The binder, a nanobody, covers a surface of the acyl carrier protein from Saccharomonospora where acidic side chains lie beside leucines on loops and helices. Every structure and binding outcome here is computed, and none is measured.

Target: MTTFGLEDLKRLLTSDSNTGDGSEITESSLTDEFTELGYDSLALLELVSKVEREFGIKLPDDALENMLTPKSTVDYISARIAEKEENRT

Starting binder: QVQLVESGGGSVQPGESLRLSCQASGRGASIASMAWYRQAPGKQRELVARILKDGSIKYGDSAWGRFTISRDNTRNTVYLQMTSLNVEDTAVYYCNGVFLFRGLPPTLERYWGRGTQVTVSS

The predicted pose of the binder on its target:
């Protein structure tokens, strides 16, 4: 069984050159916008690519508009993964 | 490219209500969030309320219990219903929006309106 949570989000946002290595994302910042946490659109697009590869799902072209905060991102991606597993069974 | 137009500001007495409106427009962009910020003289700009595409809402400390954000998706319009106004609510209120532009690559961009003045005085 495959799920997506806050720890997965923090892990996938990490990169060699970033200054937001997941330390800014906590339970108290879940509703803060990613731009306030130091992540730009490129970081979010890389996240999309990593999620698609690791979880074997395809996110729509407009995924970023549902991914403005850590909480909305976890909720959105979790729902997409759940939809994929339901459709396979 | 994107325009945010605020309306509904004005002068009122303490205890009265106001409803602010902000209409968003722009070609090739979709709305990811809409929000109200305010700035009183000599103070930093602060979040009043934000509504995300999925409908989730965040209120700033100053708005708690007195202000309500809502939206009309058919008009791309966000509202701020302000009740029980007091003199500390005197400020310029700014509409803010985050928009997704579908290009290569797609981008999220933040826009600000020009603001609308709210004055509460007895």
């Amino acid at each position: 069984m495959t799920t997506f949570g806050l720890e997965d989000l923090k892990r996938l946002l990490t990169s060699d050159s970033n200054t937001g290595d997941g330390s800014e994302i906590t339970e108290s910042s879940l509703t803060d916008e990613f731009t306030e946490l130091g992540y730009d659109s490129l970081a979010l697009l890389e996240l999309v690519s990593k999620v698609e590869r690791e979880f074997g799902i395809k996110l729509p072209d407009d995924a970023l508009e549902n991914m403005l905060t850590p909480k909305s991102t976890v909720d959105y991606i979790s729902a997409r993964i759940a939809e994929k597993e339901e459709n396979r069974t | 490219q994107v325009q945010l137009v605020e309306s509904g500001g004005g002068s009122v007495q303490p205890g009265e209500s106001l409803r602010l409106s902000c209409q968003a427009s722009g070609r090739g962009a979709s709305i990811a969030s809409m929000a109200w910020y305010r700035q009183a003289p000599g103070k930093q700009r602060e979040l009043v309320a934000r509504i995300l595409k999925d409908g989730s809402i965040k209120y700033g400390d100053s708005a708690w219990g007195r202000f309500t954000i809502s939206r009309d998706n058919t008009r791309n319009t966000v509202y701020l219903q302000m009740t029980s106004l007091n003199v500390e609510d005197t400020a310029v209120y700014y509409c803010n929006g985050v928009f997704l532009f579908r290009g290569l690559p797609p981008t999220l961009e933040r826009y600000w309106g020009r603001g609308t003045q709210v004055t509460v005085s007895s």

Numbering is sequential along each chain, not an antibody scheme. Each design edits the running best, initially the starting binder. Edited residues are the binder's, and their partners are the target's.

The first design is L52Y+L100T. L52 in CDR2 grazes L68, T69 and S72, while L100 in CDR3 rests against D62 and E65. Computationally, this variant binds far less favorably than the running best. It cannot be placed reliably on the target, and neither edit can be blamed alone.

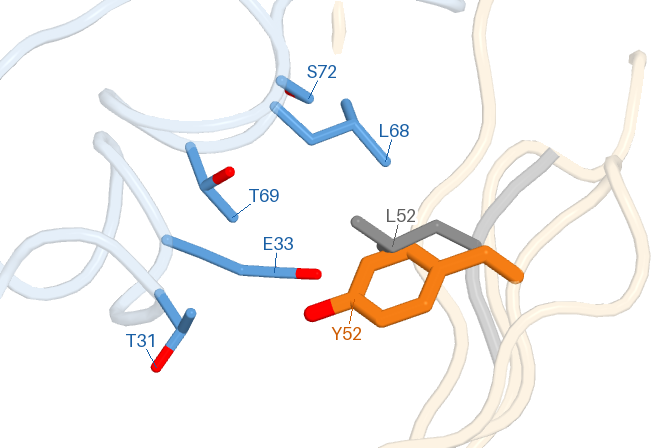
L52Y near target E33, L68, T69 and S72, with the old side chain gray, the new one orange and target residues blue. Each close-up shows one of several predicted models, with close polar atoms joined by dashes; the text follows the consensus of the predictions, so the two can differ.

In S30V+L108F, S30 in CDR1 starts with a hydrogen bond to E65, and L108 in CDR3 lies against L64 and L68, its backbone bonded to S41. The predicted interaction suffers. V30 touches E65 but cannot hydrogen bond through its side chain, and F108 meets T35, S41, L44 and L68. Binder A32, K53 and V98 lose packing, suggesting that the larger ring shifts the fit.

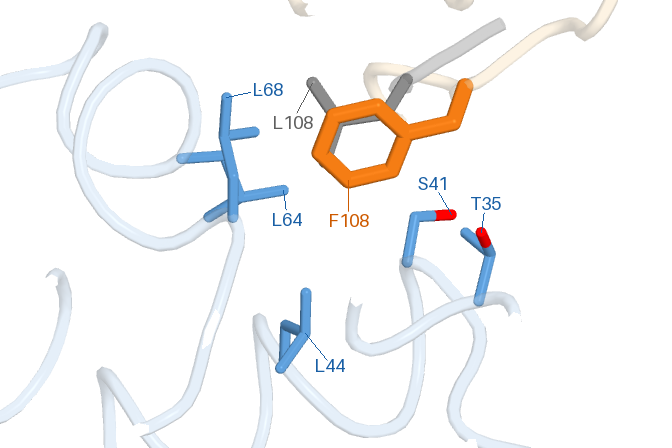
L108F among target T35, S41, L44, L64 and L68.

Next is I31K+K58R+T107S. I31 has no lasting partner, K58 in CDR2 touches T31 and forms a salt bridge with D32, and T107 skims S41. The combination hurts modelled binding. R58 keeps the bridge and hydrogen bonds to T31, K31 and S107 make no stable contact, and binder P105 leaves L45. These small changes offer no clear explanation.

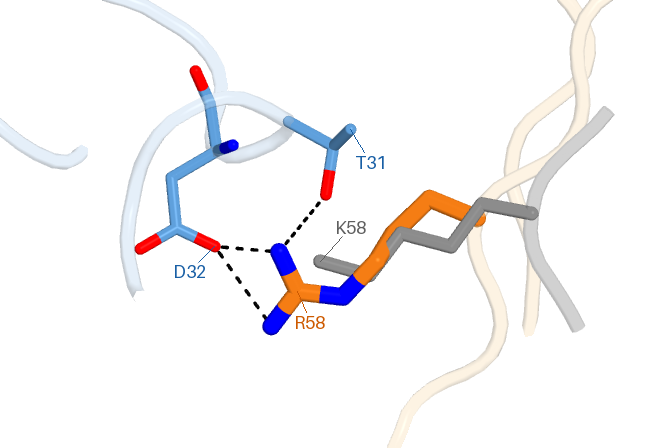
K58R beside target T31 and D32.

R50I+K53R+R102H alters the salt bridges from R50 to E33, K53 to E65 and R102 to D62. R50 also hydrogen bonds to the T31 backbone. In this binder, the edits sharply reduce predicted binding. No dependable complex emerges, plausibly because isoleucine and the mostly neutral histidine withdraw positive charge from an acidic surface.

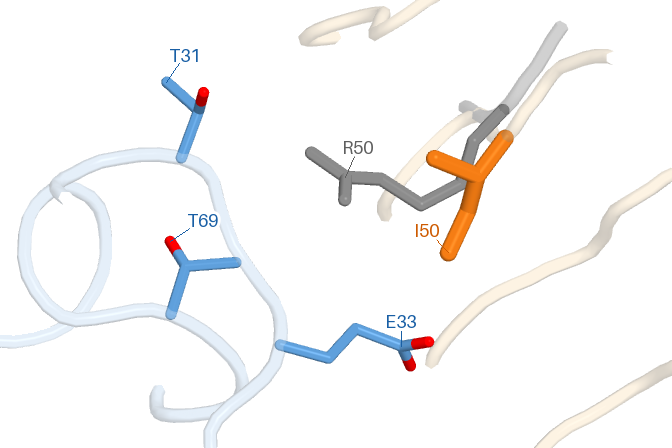
R50I near target T31, E33 and T69.

R50L+L52F replaces the same CDR2 arginine and the leucine at the edge of L68. Per the model, it probably impairs recognition. L50 touches E33 without pairing with its charge, and F52 spreads over E33, L68 and T69. The added surface apparently fails to offset the lost polar bonds and the packing lost by binder A32, K53 and V98.

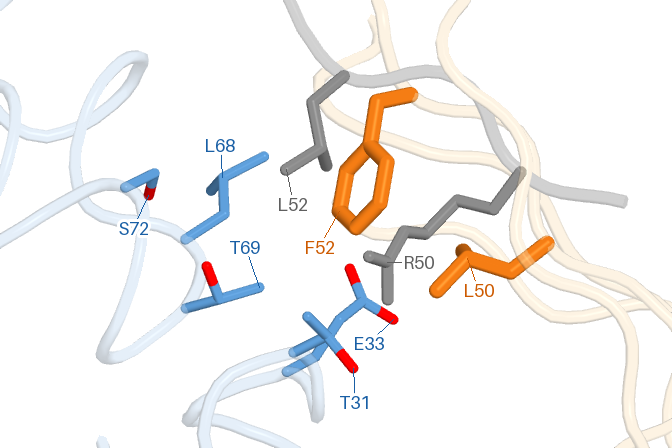
R50L+L52F near target T31, E33, L68 and T69.

K53R+K58G+L100M changes the lysines paired with E65 and D32 and the leucine against D62 and E65. As a result, predicted affinity falls steeply. The binding mode becomes uncertain. Glycine cannot reach D32, which may contribute, although the other edits could matter as much.

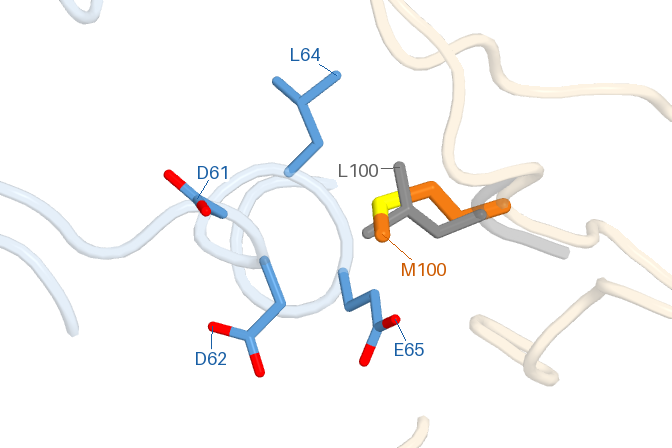
L100M beside target D61, D62, L64 and E65.

A29P+S33G+T107S involves peripheral residues: A29 has no regular partner, S33 brushes E33 and L68, and T107 skims S41. Computationally, this variant binds more favorably and becomes the running best. G33 and S107 remain marginal contacts, P29 makes none, and binder P105 loosens from L45. The contacts do not explain the gain, though proline and glycine may favor a suitable CDR1 shape.

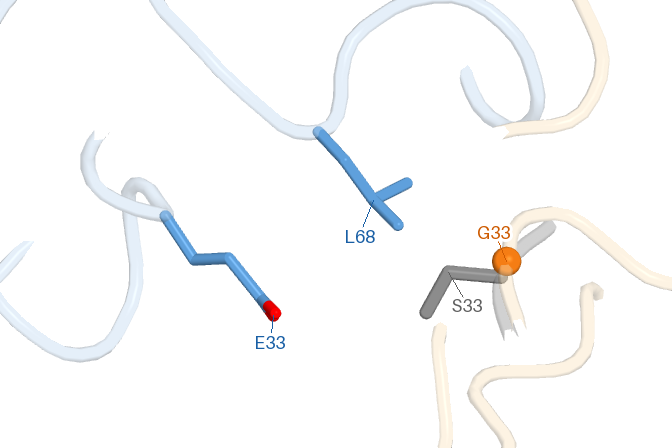
S33G near target E33 and L68.

L100F+P106G+R110F lies within CDR3, where L100 meets D62 and E65, P106 rests on L45, and R110 bridges to E33 and hydrogen bonds to T35. The modelled interaction suffers badly. No convincing arrangement is found. Lost charge, added bulk and a more flexible loop are all possible causes.

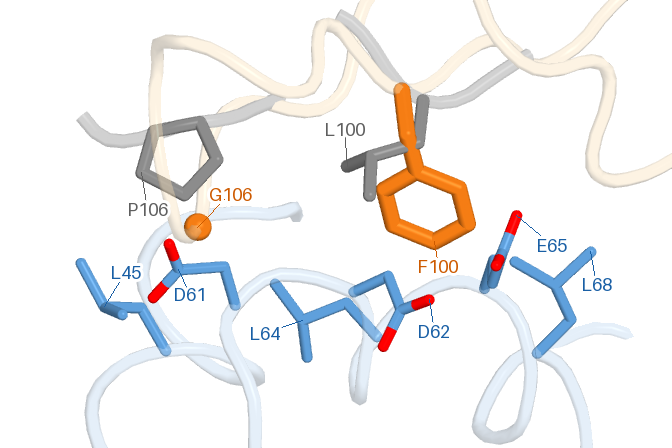
L100F+P106G near target L45, D62, L64 and E65.

R50K+L52F revisits R50, which holds T31 and E33, and L52, now seated against L68. The pair greatly hurts predicted binding. K50 bridges to E33 and E36 but lacks the bond to the T31 backbone, and F52 again covers E33, L68 and T69. Binder K58 loses its hydrogen bond to T31, and binder D54 approaches the like-charged D75. Positive charge at position 50 thus seems insufficient, at least beside F52.

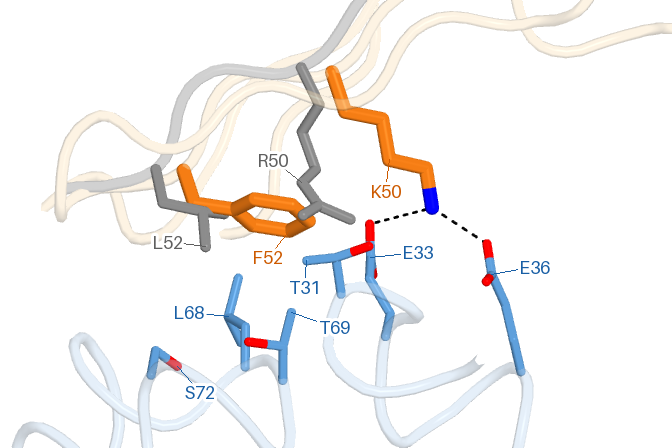
R50K+L52F near target T31, E33, E36, L68 and T69.

P29S+R110E replaces a proline with no steady partner and the arginine bonded to E33 and T35. In this binder, the edits reduce computed binding. S29 stays clear of the target, E110 sits close to E33, and binder R50 loses its own bridge to E33. Repulsion between the carboxylates is a likely cause.

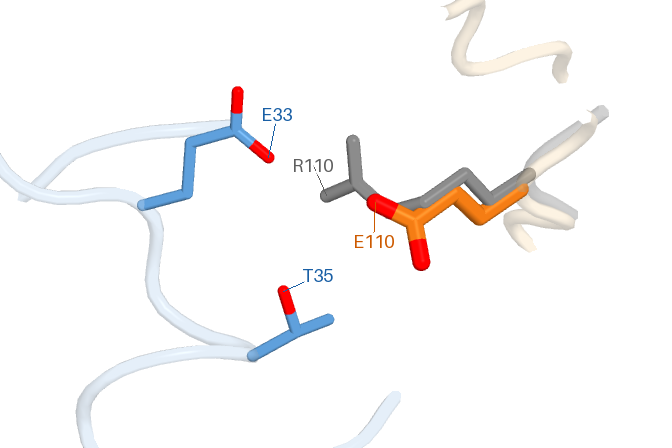
R110E beside target E33 and T35.

S30N+I31A changes the serine bonded to E65 and its neighbor, which has no stable contact. Per the model, it probably enhances recognition, and both edits are carried forward. N30 only brushes E65 and A31 has no partner, while binder L100 gains contact with L64. Better seating of CDR3 may outweigh the looser packing of R50 against E33 and the approach of D54 to D75.

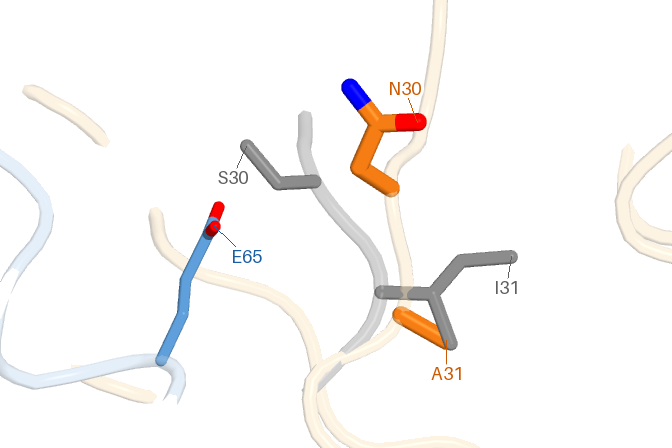
S30N+I31A near target E65.

K53R+L100K+L108V alters the lysine paired with E65, the leucine across D62, L64 and E65, and the leucine at S41 and L64. Predicted affinity drops sharply as a result. The model cannot settle on a complex. Although lysine might seem suited to the nearby acids, position 100 may need a nonpolar shape more than a charge.

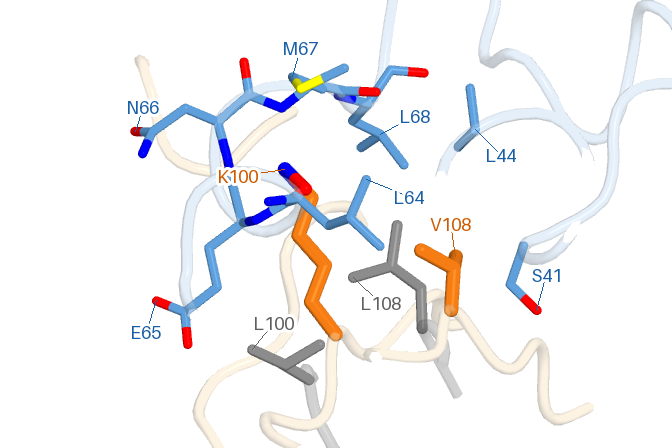
L100K+L108V near target S41, L44, L64 and E65.

In V98T+P105R, the CDR3 residue V98 initially rests on L68, and P105 is in slight contact with L45. Computationally, the variant binds less favorably than the running best. T98 keeps L68 and R105 lies against L45. Despite new contacts elsewhere, binder K53 loses packing with E65 and L100 with L64. Polar groups may be poor partners for the target's leucines.

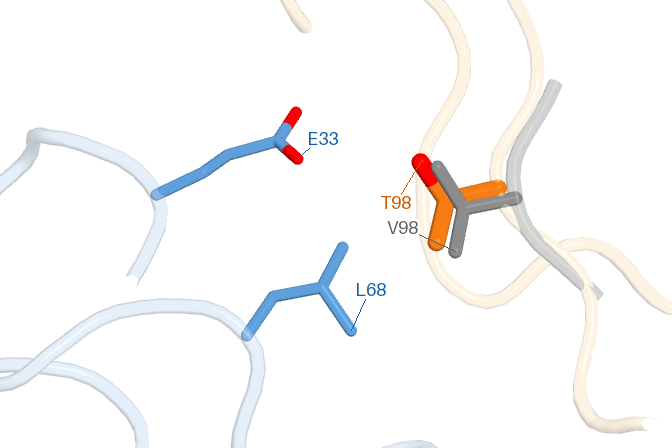
V98T near target E33 and L68.

N30S+K53G edits both the asparagine that brushes E65 and the lysine that bridges to it. The predicted interaction suffers. S30 remains marginal, G53 loses hold of the target, and binder R50 no longer bridges to E33. The missing charge pairs probably account for the decline.

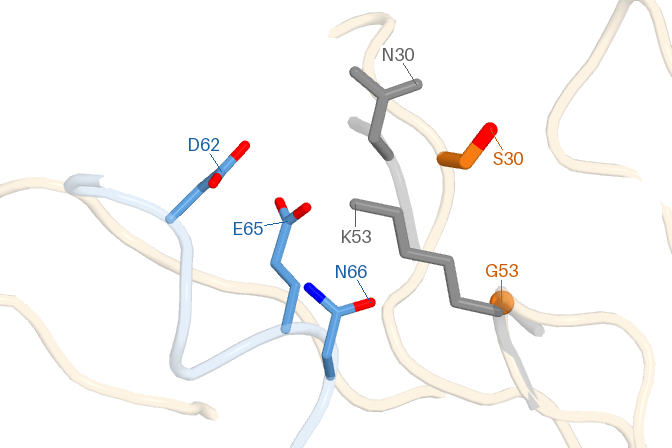
N30S+K53G near target D62, E65 and N66.

Next comes K58G+V98L+P106S. K58 bonds to T31 and D32, V98 contacts L68, and P106 contacts L45. The combination severely hurts modelled binding. The binder has no well-defined placement, perhaps because it gives up both a salt bridge and a rigid nonpolar contact.

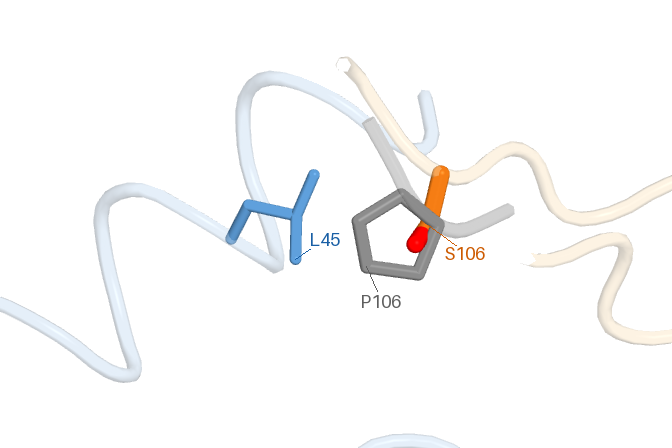
P106S beside target L45.

L52Y+K58F puts aromatic rings in place of the leucine on L68 and the lysine at T31 and D32. In this binder, the edits greatly reduce expected binding. No trustworthy complex results. Phenylalanine cannot pair with D32, and every design with a ring at position 52 has lost ground, though always with another edit present.

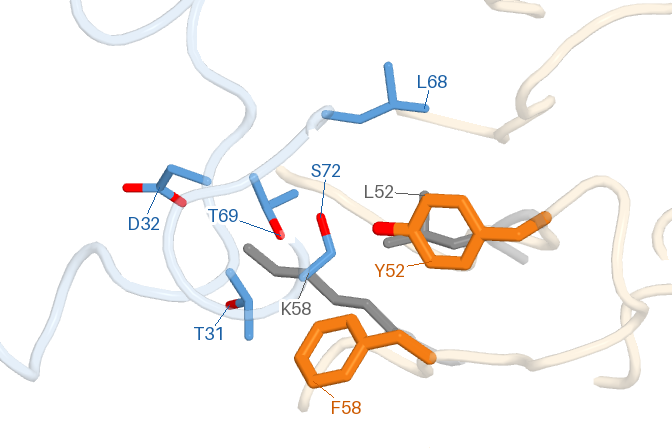
L52Y+K58F near target T31, D32, L68 and T69.

K53Y+L108V replaces the lysine paired with E65 and the leucine at S41 and L64. Per the model, it probably impairs recognition severely. The orientation on the target is unresolved. Tyrosine lacks the charge for E65, and the shorter valine may fit poorly against L64.

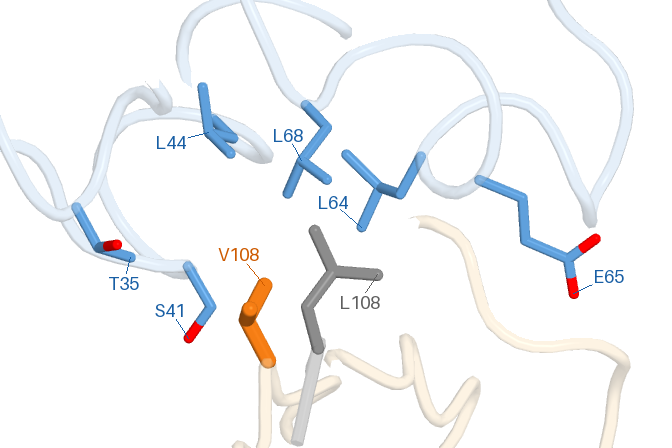
L108V near target S41, L44, L64 and L68.

G28I+R110H changes a CDR1 glycine without a lasting partner and the arginine bridged to E33. As a result, predicted affinity increases, and this design becomes the running best. H110 hydrogen bonds to E33, I28 has no steady contact, and binder K58 adds a hydrogen bond to the T31 backbone. A compact donor may suffice at position 110 because R50 already pairs with E33, but the effect of I28 cannot be separated.

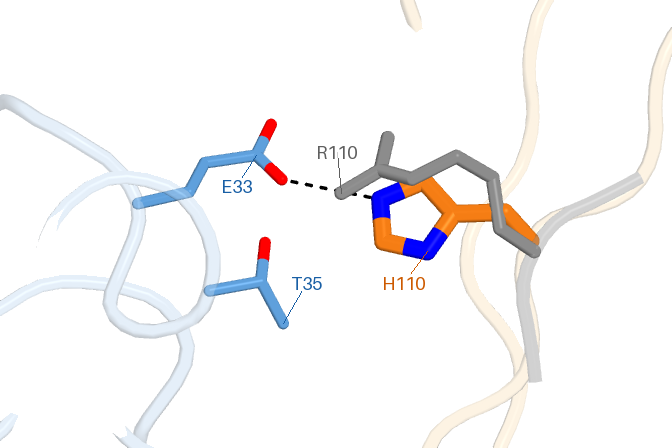
R110H beside target E33 and T35.

The best design overall carries G28I+A29P+S30N+I31A+S33G+T107S+R110H. It is predicted to bind far better than the starting binder, with a confidently modelled interface.

Final binder: QVQLVESGGGSVQPGESLRLSCQASGRIPNAAGMAWYRQAPGKQRELVARILKDGSIKYGDSAWGRFTISRDNTRNTVYLQMTSLNVEDTAVYYCNGVFLFRGLPPSLEHYWGRGTQVTVSS

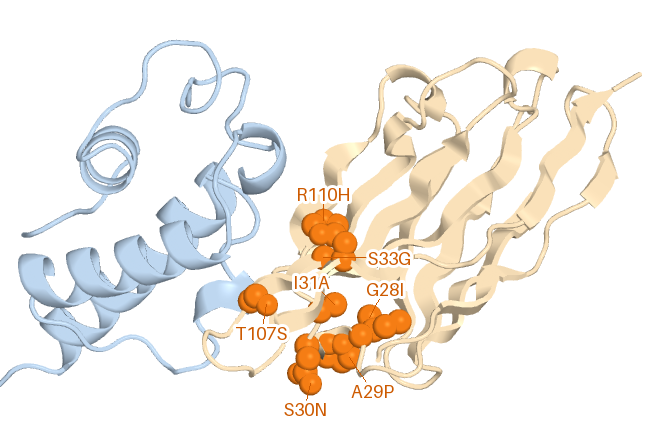
The final complex, with the target pale blue, the binder pale orange and side chains that differ from the start as orange spheres.

The predictions favor a binder that meets this target's acids with well-placed positive charges: R50 for E33, K53 for E65 and K58 for D32, with R50 and K58 also hydrogen bonding to T31. Position 110 appears to suit a hydrogen bond donor for E33. The target's leucines call for modest nonpolar side chains, with A32, L52 and V98 on L68, L100 and L108 on L64, and P106 on L45. The backbone of L108 also bonds to S41.

Because every design combines edits, these preferences are inferences. The predictions disfavor an acid at 110, aromatic rings at 52 or 108, replacement of L100 or P106, and even charge-preserving swaps at 50, 53 and 58. They favor keeping that core while adjusting its margins, chiefly the CDR1 residues that make little direct contact.